A histidine on a helix, with arginines close on either side, sits at the heart of this site. The target is the putative NaeI very short patch repair endonuclease from Actinomycetes, possibly just one domain of it, and the binder is an antibody Fv.

Target sequence: MRGQARQDTAPEMALRRLLHARGKRYRVGWPVPGLARRKLDIAFTRIRVGVNVHGCFWHGCPIHATWPAANATWWRQKIEANKARDKATRAHLEDVGWTLVEVWEHEVPEDALARVLAALETASRT

Starting design: VH: EVKLEESGGGLVQPGGSMKLSCVASGFDFDDFILNWVRQSPEKGLEWVAEIWRHDDRVVTYYAESVKGRFTISSDKSKRSVYLQMNNLRAEDTGIYFCSLILGGFMYWGQGTLVTVSS VL: QAVVTQESALTTSPGETVTLTCRSSTGAITEYLLLNWVQEKPDHLFTGLIGGITNRMPGVPARFSGSLIGDKAALTITGAQTDDEAIYFCALLGSSHWVFGGGTKLTVL

Every structure and binding outcome here is computed, and none is measured. H: and L: mark the binder's heavy and light chains, numbered sequentially along each chain, and residues without a prefix belong to the target. That histidine is H20. Each mutant is built on the parent sequence, meaning the best design so far, and compared with it.

Predicted binding verdict for H:W52L, in CDR-H2: greatly worsened. The tryptophan lies against M13, R16, R17 and H20 and hydrogen-bonds to H20, while the leucine mutant has no reliable docked position. A flat ring probably covers these long side chains and the histidine better than a small branched group can.

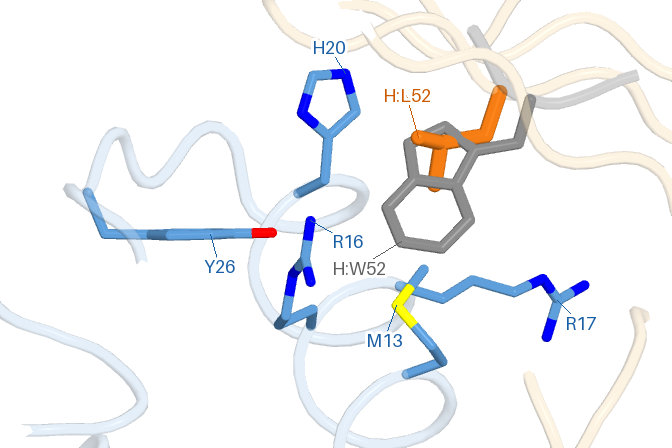
H:W52L beside M13, R16, R17, H20 and Y26, with the old side chain gray, the new one orange and target residues blue. Dashes in these pictures mark polar contacts in a single prediction; some don't hold up in repeat predictions, and the text doesn't count them.

Against the target, H:G104V, L:Y32W and L:S95Q together make for a far worse predicted binder. In the parent, H:G104 (CDR-H3) hydrogen-bonds backbone to backbone with A21, L:Y32 (CDR-L1) contacts R22, A114 and L117, and L:S95 (CDR-L3) contacts R17, P109 and E110. The mutant cannot be placed with confidence. Every replacement is larger, so crowding is plausible, but none can be singled out.

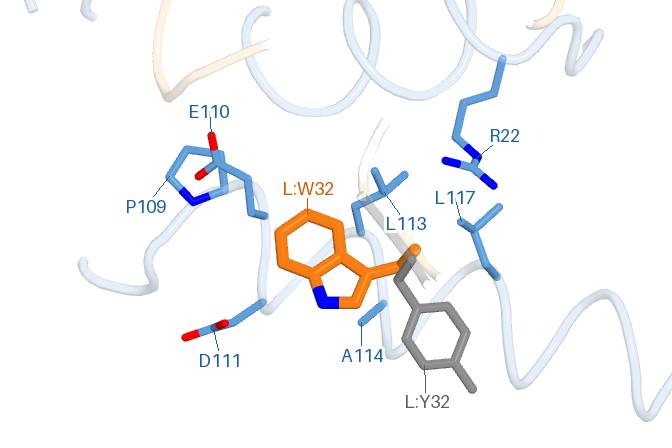
L:Y32W overlaid on the parent's pose, near R22, A114 and L117.

In the mutant with H:I101V, L:G94D and L:S95G, the modelled bond with the target is much weaker than in the parent. H:I101 (CDR-H3) rests on A21, and the two CDR-L3 residues lie by R17 and E110. No dependable complex emerges. Trimming side chains may cost packing, and the new aspartate may repel E110, though these effects are not separated.

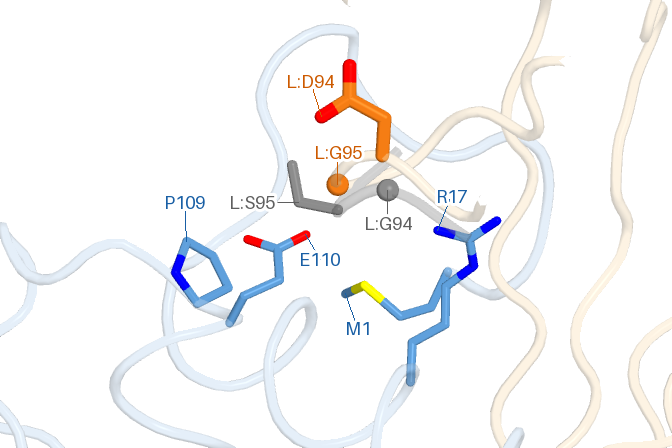
L:S95G and L:G94D near R17, P109 and E110.

For H:F32Y, L:L33D and L:L93V combined, the computed verdict is far poorer binding. H:F32 (CDR-H1) only grazes H20, L:L33 (CDR-L1) touches R22 and E110, and L:L93 (CDR-L3) leans on L18. The mutant's placement is uncertain. An acid beside E110 is one suspect, and a shorter reach toward L18 is another.

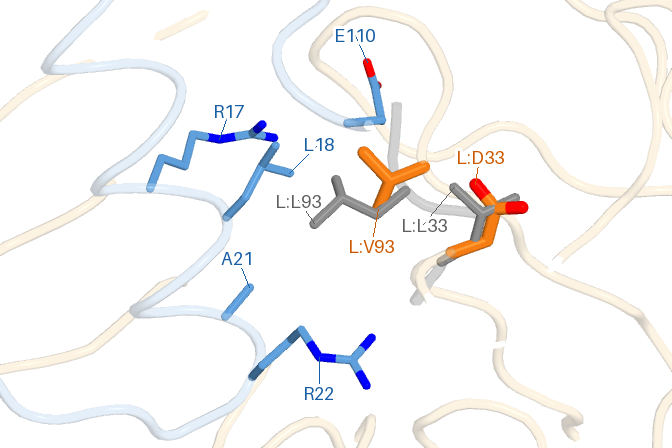
L:L93V and L:L33D overlaid on the parent's pose, near L18, R22 and E110.

L:Y32D on its own makes for a much worse predicted binder. The tyrosine lies on A114 and L117 and makes a backbone hydrogen bond to R22, whereas the mutant has no trustworthy pose. Aspartate is costly to strip of water, so it likely suits this nonpolar patch poorly.

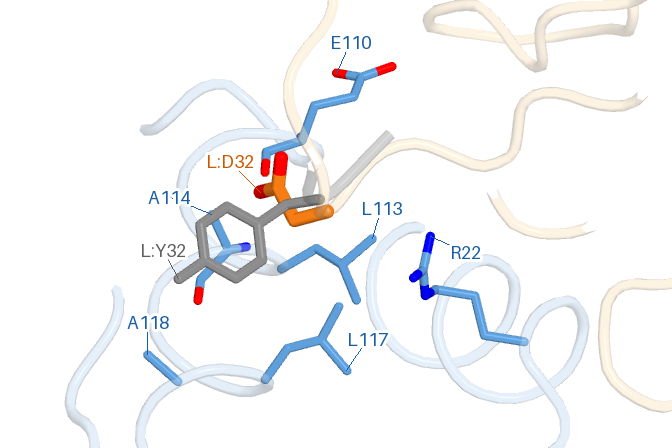
L:Y32D overlaid on the parent's pose, near R22, A114 and L117.

In the H:G103N mutant, the predicted bond is stronger than in the parent. Both glycine and asparagine merely brush A21, R22 and G23 from CDR-H3, so local contacts don't explain the gain. Elsewhere, H:D55 and H:R57 pick up V28 and H:V59 picks up M13, while H:Y61 loses R17, L:Y32 loses L117 and L:L33 loses its hydrogen bond to R22. The Fv may be sitting slightly differently. This becomes the parent sequence.

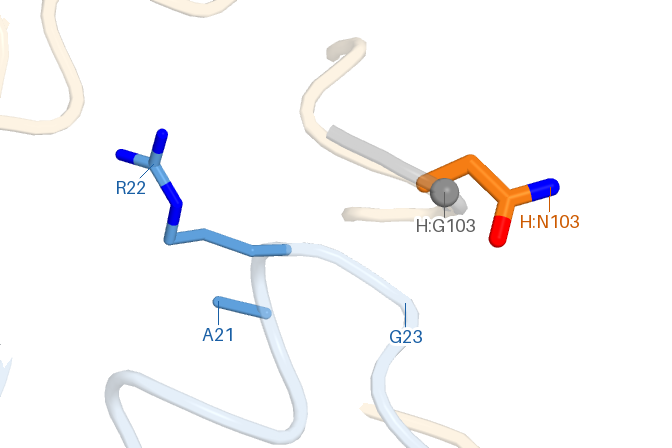
H:G103N beside A21, R22 and G23.

Predicted verdict for H:I33D, H:D55E and H:N103L together: worsened. H:I33 (CDR-H1) covers H20 and A21, H:D55 (CDR-H2) hydrogen-bonds to the backbone of V28, and H:N103 sits at the edge of the interface. The mutant docks without confidence. Putting a charge against A21 looks unfavorable, but any of the changes could be responsible.

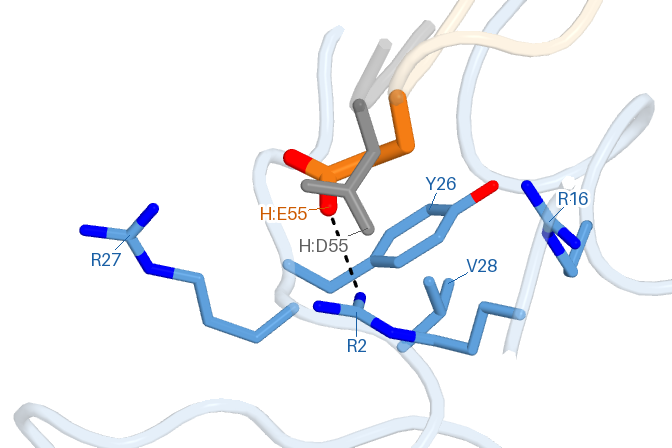
H:D55E near R16, Y26 and V28.

H:R57K, in CDR-H2, leaves the predicted binder about as good as before. The arginine forms a salt bridge with D8 and touches V28, but also sits near the like-charged R16. Lysine holds no lasting contact, and the contacts that shifted with H:G103N largely revert. These gains and losses may cancel, and the parent is kept.

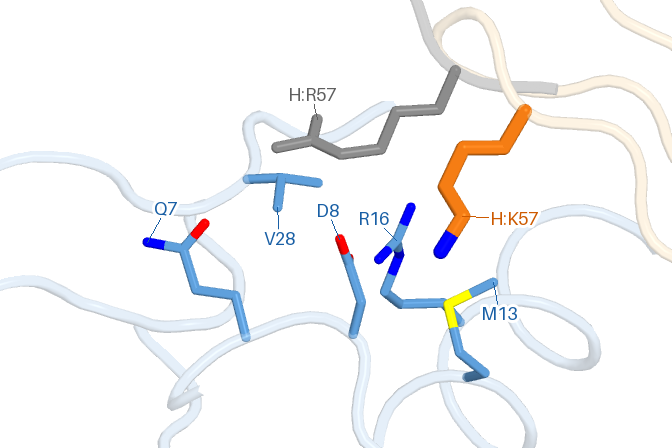
H:R57K near D8, R16 and V28.

With H:F32T, the modelled bond is about as strong as in the parent. Threonine skims H20 just as phenylalanine does, so the ring apparently adds little to the interface. L:Y32 regains L117 and H:D55 loses its hydrogen bond to V28. The change is not carried forward.

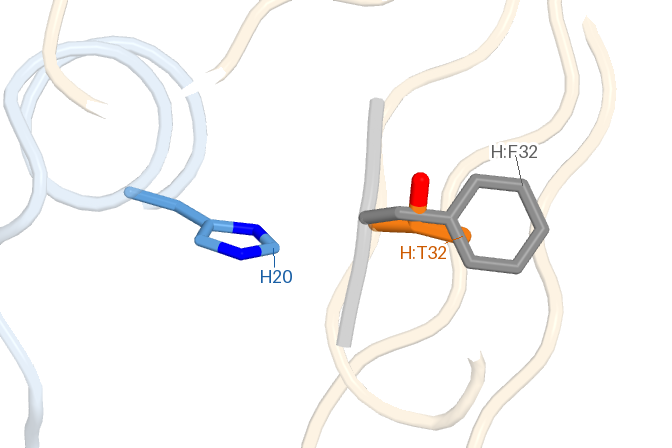
H:F32T beside H20.

Computed verdict for H:W52I: much worsened. The tryptophan's contacts with M13, R16, R17 and H20 give way to an uncertain pose. Isoleucine fares like leucine, which suggests that hydrophobicity alone is not enough here.

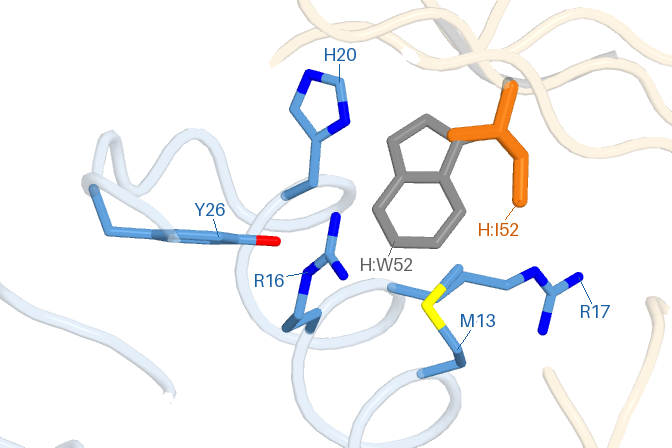
H:W52I overlaid on the parent's pose, near M13, R16, R17 and H20.

Together, H:D31T, H:R57Y and L:L93R make for a far worse predicted binder. In this parent H:D31 (CDR-H1) hardly reaches H20, H:R57 pairs with D8, and L:L93 lies against R17 and L18. No convincing complex is found. Since lysine at H:57 gives up the D8 salt bridge harmlessly, a new arginine next to R17 is a likelier culprit than that loss, though it is not tested alone.

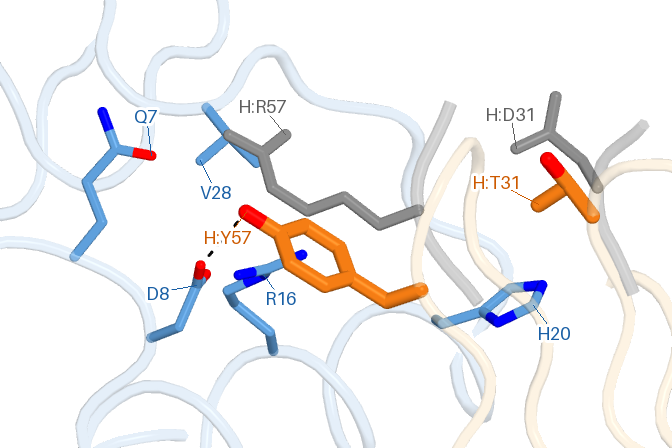
H:R57Y and H:D31T near D8, R16, H20 and V28.

In the L:S96N mutant, the expected bond roughly matches the parent's. This CDR-L3 position only just reaches R17 with either small polar side chain. H:D55's hydrogen bond to V28 and H:R57's packing there drop away at no evident cost. The parent stays.

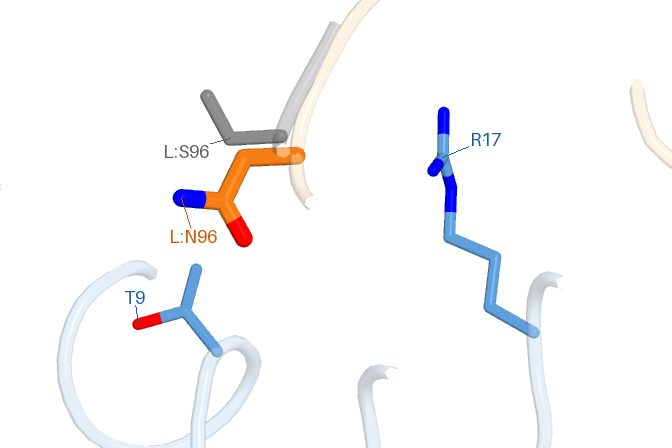
L:S96N near T9 and R17.

Predicted verdict for H:N103W: sharply worsened. Asparagine sits lightly against A21, R22 and G23, while the tryptophan mutant finds no settled position. Light contact need not mean spare room, and the large ring probably doesn't fit.

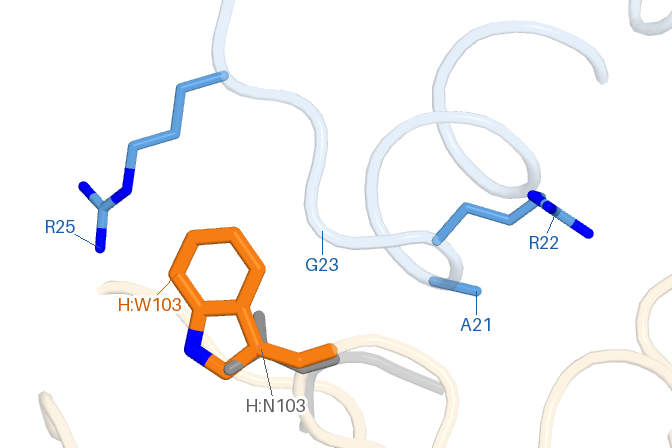
H:N103W beside A21, R22, G23 and R25.

Against the target, H:W52F makes for a better predicted binder. Phenylalanine keeps the packing on M13, R16, R17 and H20 and gives up the hydrogen bond to H20. H:H54 trades its packing on H20 for a hydrogen bond to R16, H:Y61 and the L:S95 backbone engage R17, and some contact with V28 is lost. Given the leucine and isoleucine results, the aromatic face seems to be what counts, and the smaller ring may let its neighbors settle better. This is the new parent sequence.

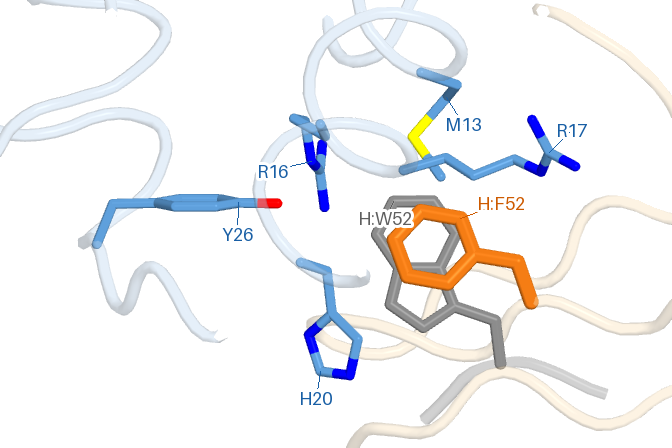
H:W52F beside M13, R16, R17, H20 and Y26.

With L:I53T, the computed bond is about as strong as in the parent. Neither residue keeps any contact with the target from this CDR-L2 position, which probably explains the indifference. The change is not kept.

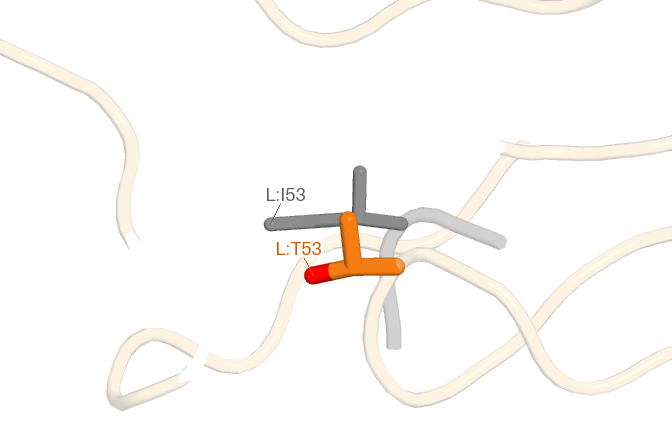
L:I53T, with no target residue close enough to draw.

The predicted verdict for H:I33M, H:F52Q and H:D55M is far weaker binding. The parent's residues cover R17, H20 and A21 (H:I33), the patch from M13 to H20 (H:F52) and V28 (H:D55). The mutant has no credible pose. Losing the ring fits the earlier results at H:52, but the methionines may contribute too.

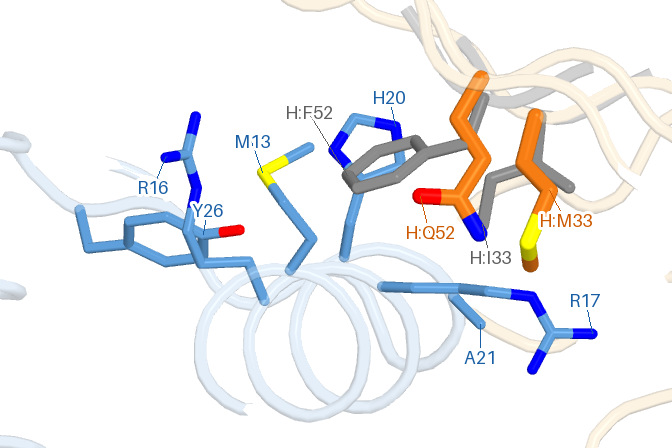
H:F52Q and H:I33M overlaid on the parent's pose, near M13, R17, H20 and A21.

L:I29G, L:L93I and L:G94L together make for a better predicted binder. L:29 (CDR-L1) stays clear of the target, L:93 moves its packing from L18 to A21, and L:94 keeps its backbone hydrogen bond to R17. L:T30 now lies against E110 and D111 and hydrogen-bonds to D111, while H:G104 loses its bond to A21 and L:Y32 leaves A114. Glycine may let CDR-L1 rearrange, but the credit belongs to the set, which is carried forward.

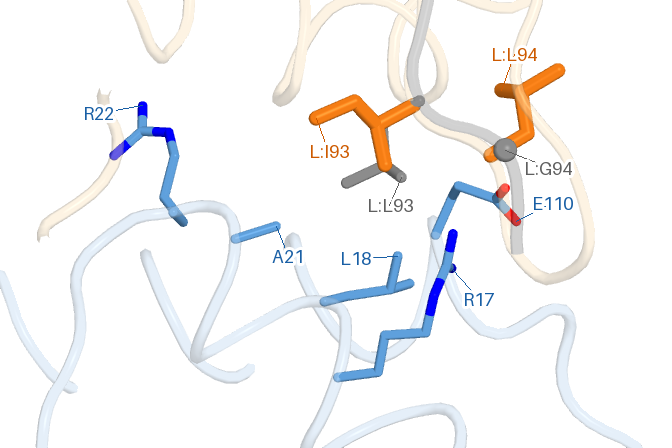
L:L93I and L:G94L near R17, L18, A21, R22 and E110.

That mutant is the best design overall. It carries H:W52F, H:G103N, L:I29G, L:L93I and L:G94L, has a confidently modelled interface, and is predicted to bind far better than the starting design.

Final design: VH: EVKLEESGGGLVQPGGSMKLSCVASGFDFDDFILNWVRQSPEKGLEWVAEIFRHDDRVVTYYAESVKGRFTISSDKSKRSVYLQMNNLRAEDTGIYFCSLILNGFMYWGQGTLVTVSS VL: QAVVTQESALTTSPGETVTLTCRSSTGAGTEYLLLNWVQEKPDHLFTGLIGGITNRMPGVPARFSGSLIGDKAALTITGAQTDDEAIYFCALILSSHWVFGGGTKLTVL

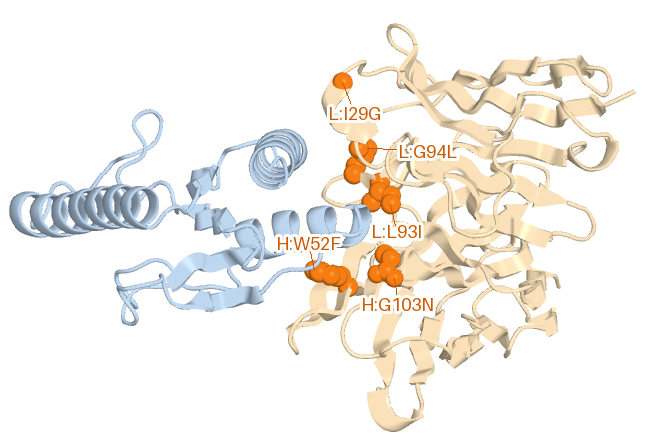
The whole final complex, with the target pale blue, the binder pale orange and the side chains that differ from the start as orange spheres.

So what does this target want? The predictions favor an aromatic ring at H:52, with phenylalanine the best tried, spread over M13, R16, R17 and H20. Around A21 they favor aliphatic side chains, as at H:I33, H:I101 and L:I93, with L:L33 and L:L34 covering the nonpolar surface of L18, L113, A114 and L117 between them. R17 is held by a salt bridge from H:E50, packing from H:Y61 and backbone hydrogen bonds from L:L94 and L:S95. Polar partners line the edges, with H:H54 at R16, L:T30 at D111 and H:R57 at D8, though that last pairing appears dispensable. At H:103, a modest polar residue, asparagine, does best.

The predictions argue against an aliphatic residue at H:52, tryptophan at H:103 and aspartate at L:32. Less certainly, since these appear only in combinations, they discourage new charges at H:33, L:33, L:93 and L:94. The substitutions H:F32T, L:I53T and L:S96N, all at or beyond the rim of the interface, are expected to make little difference.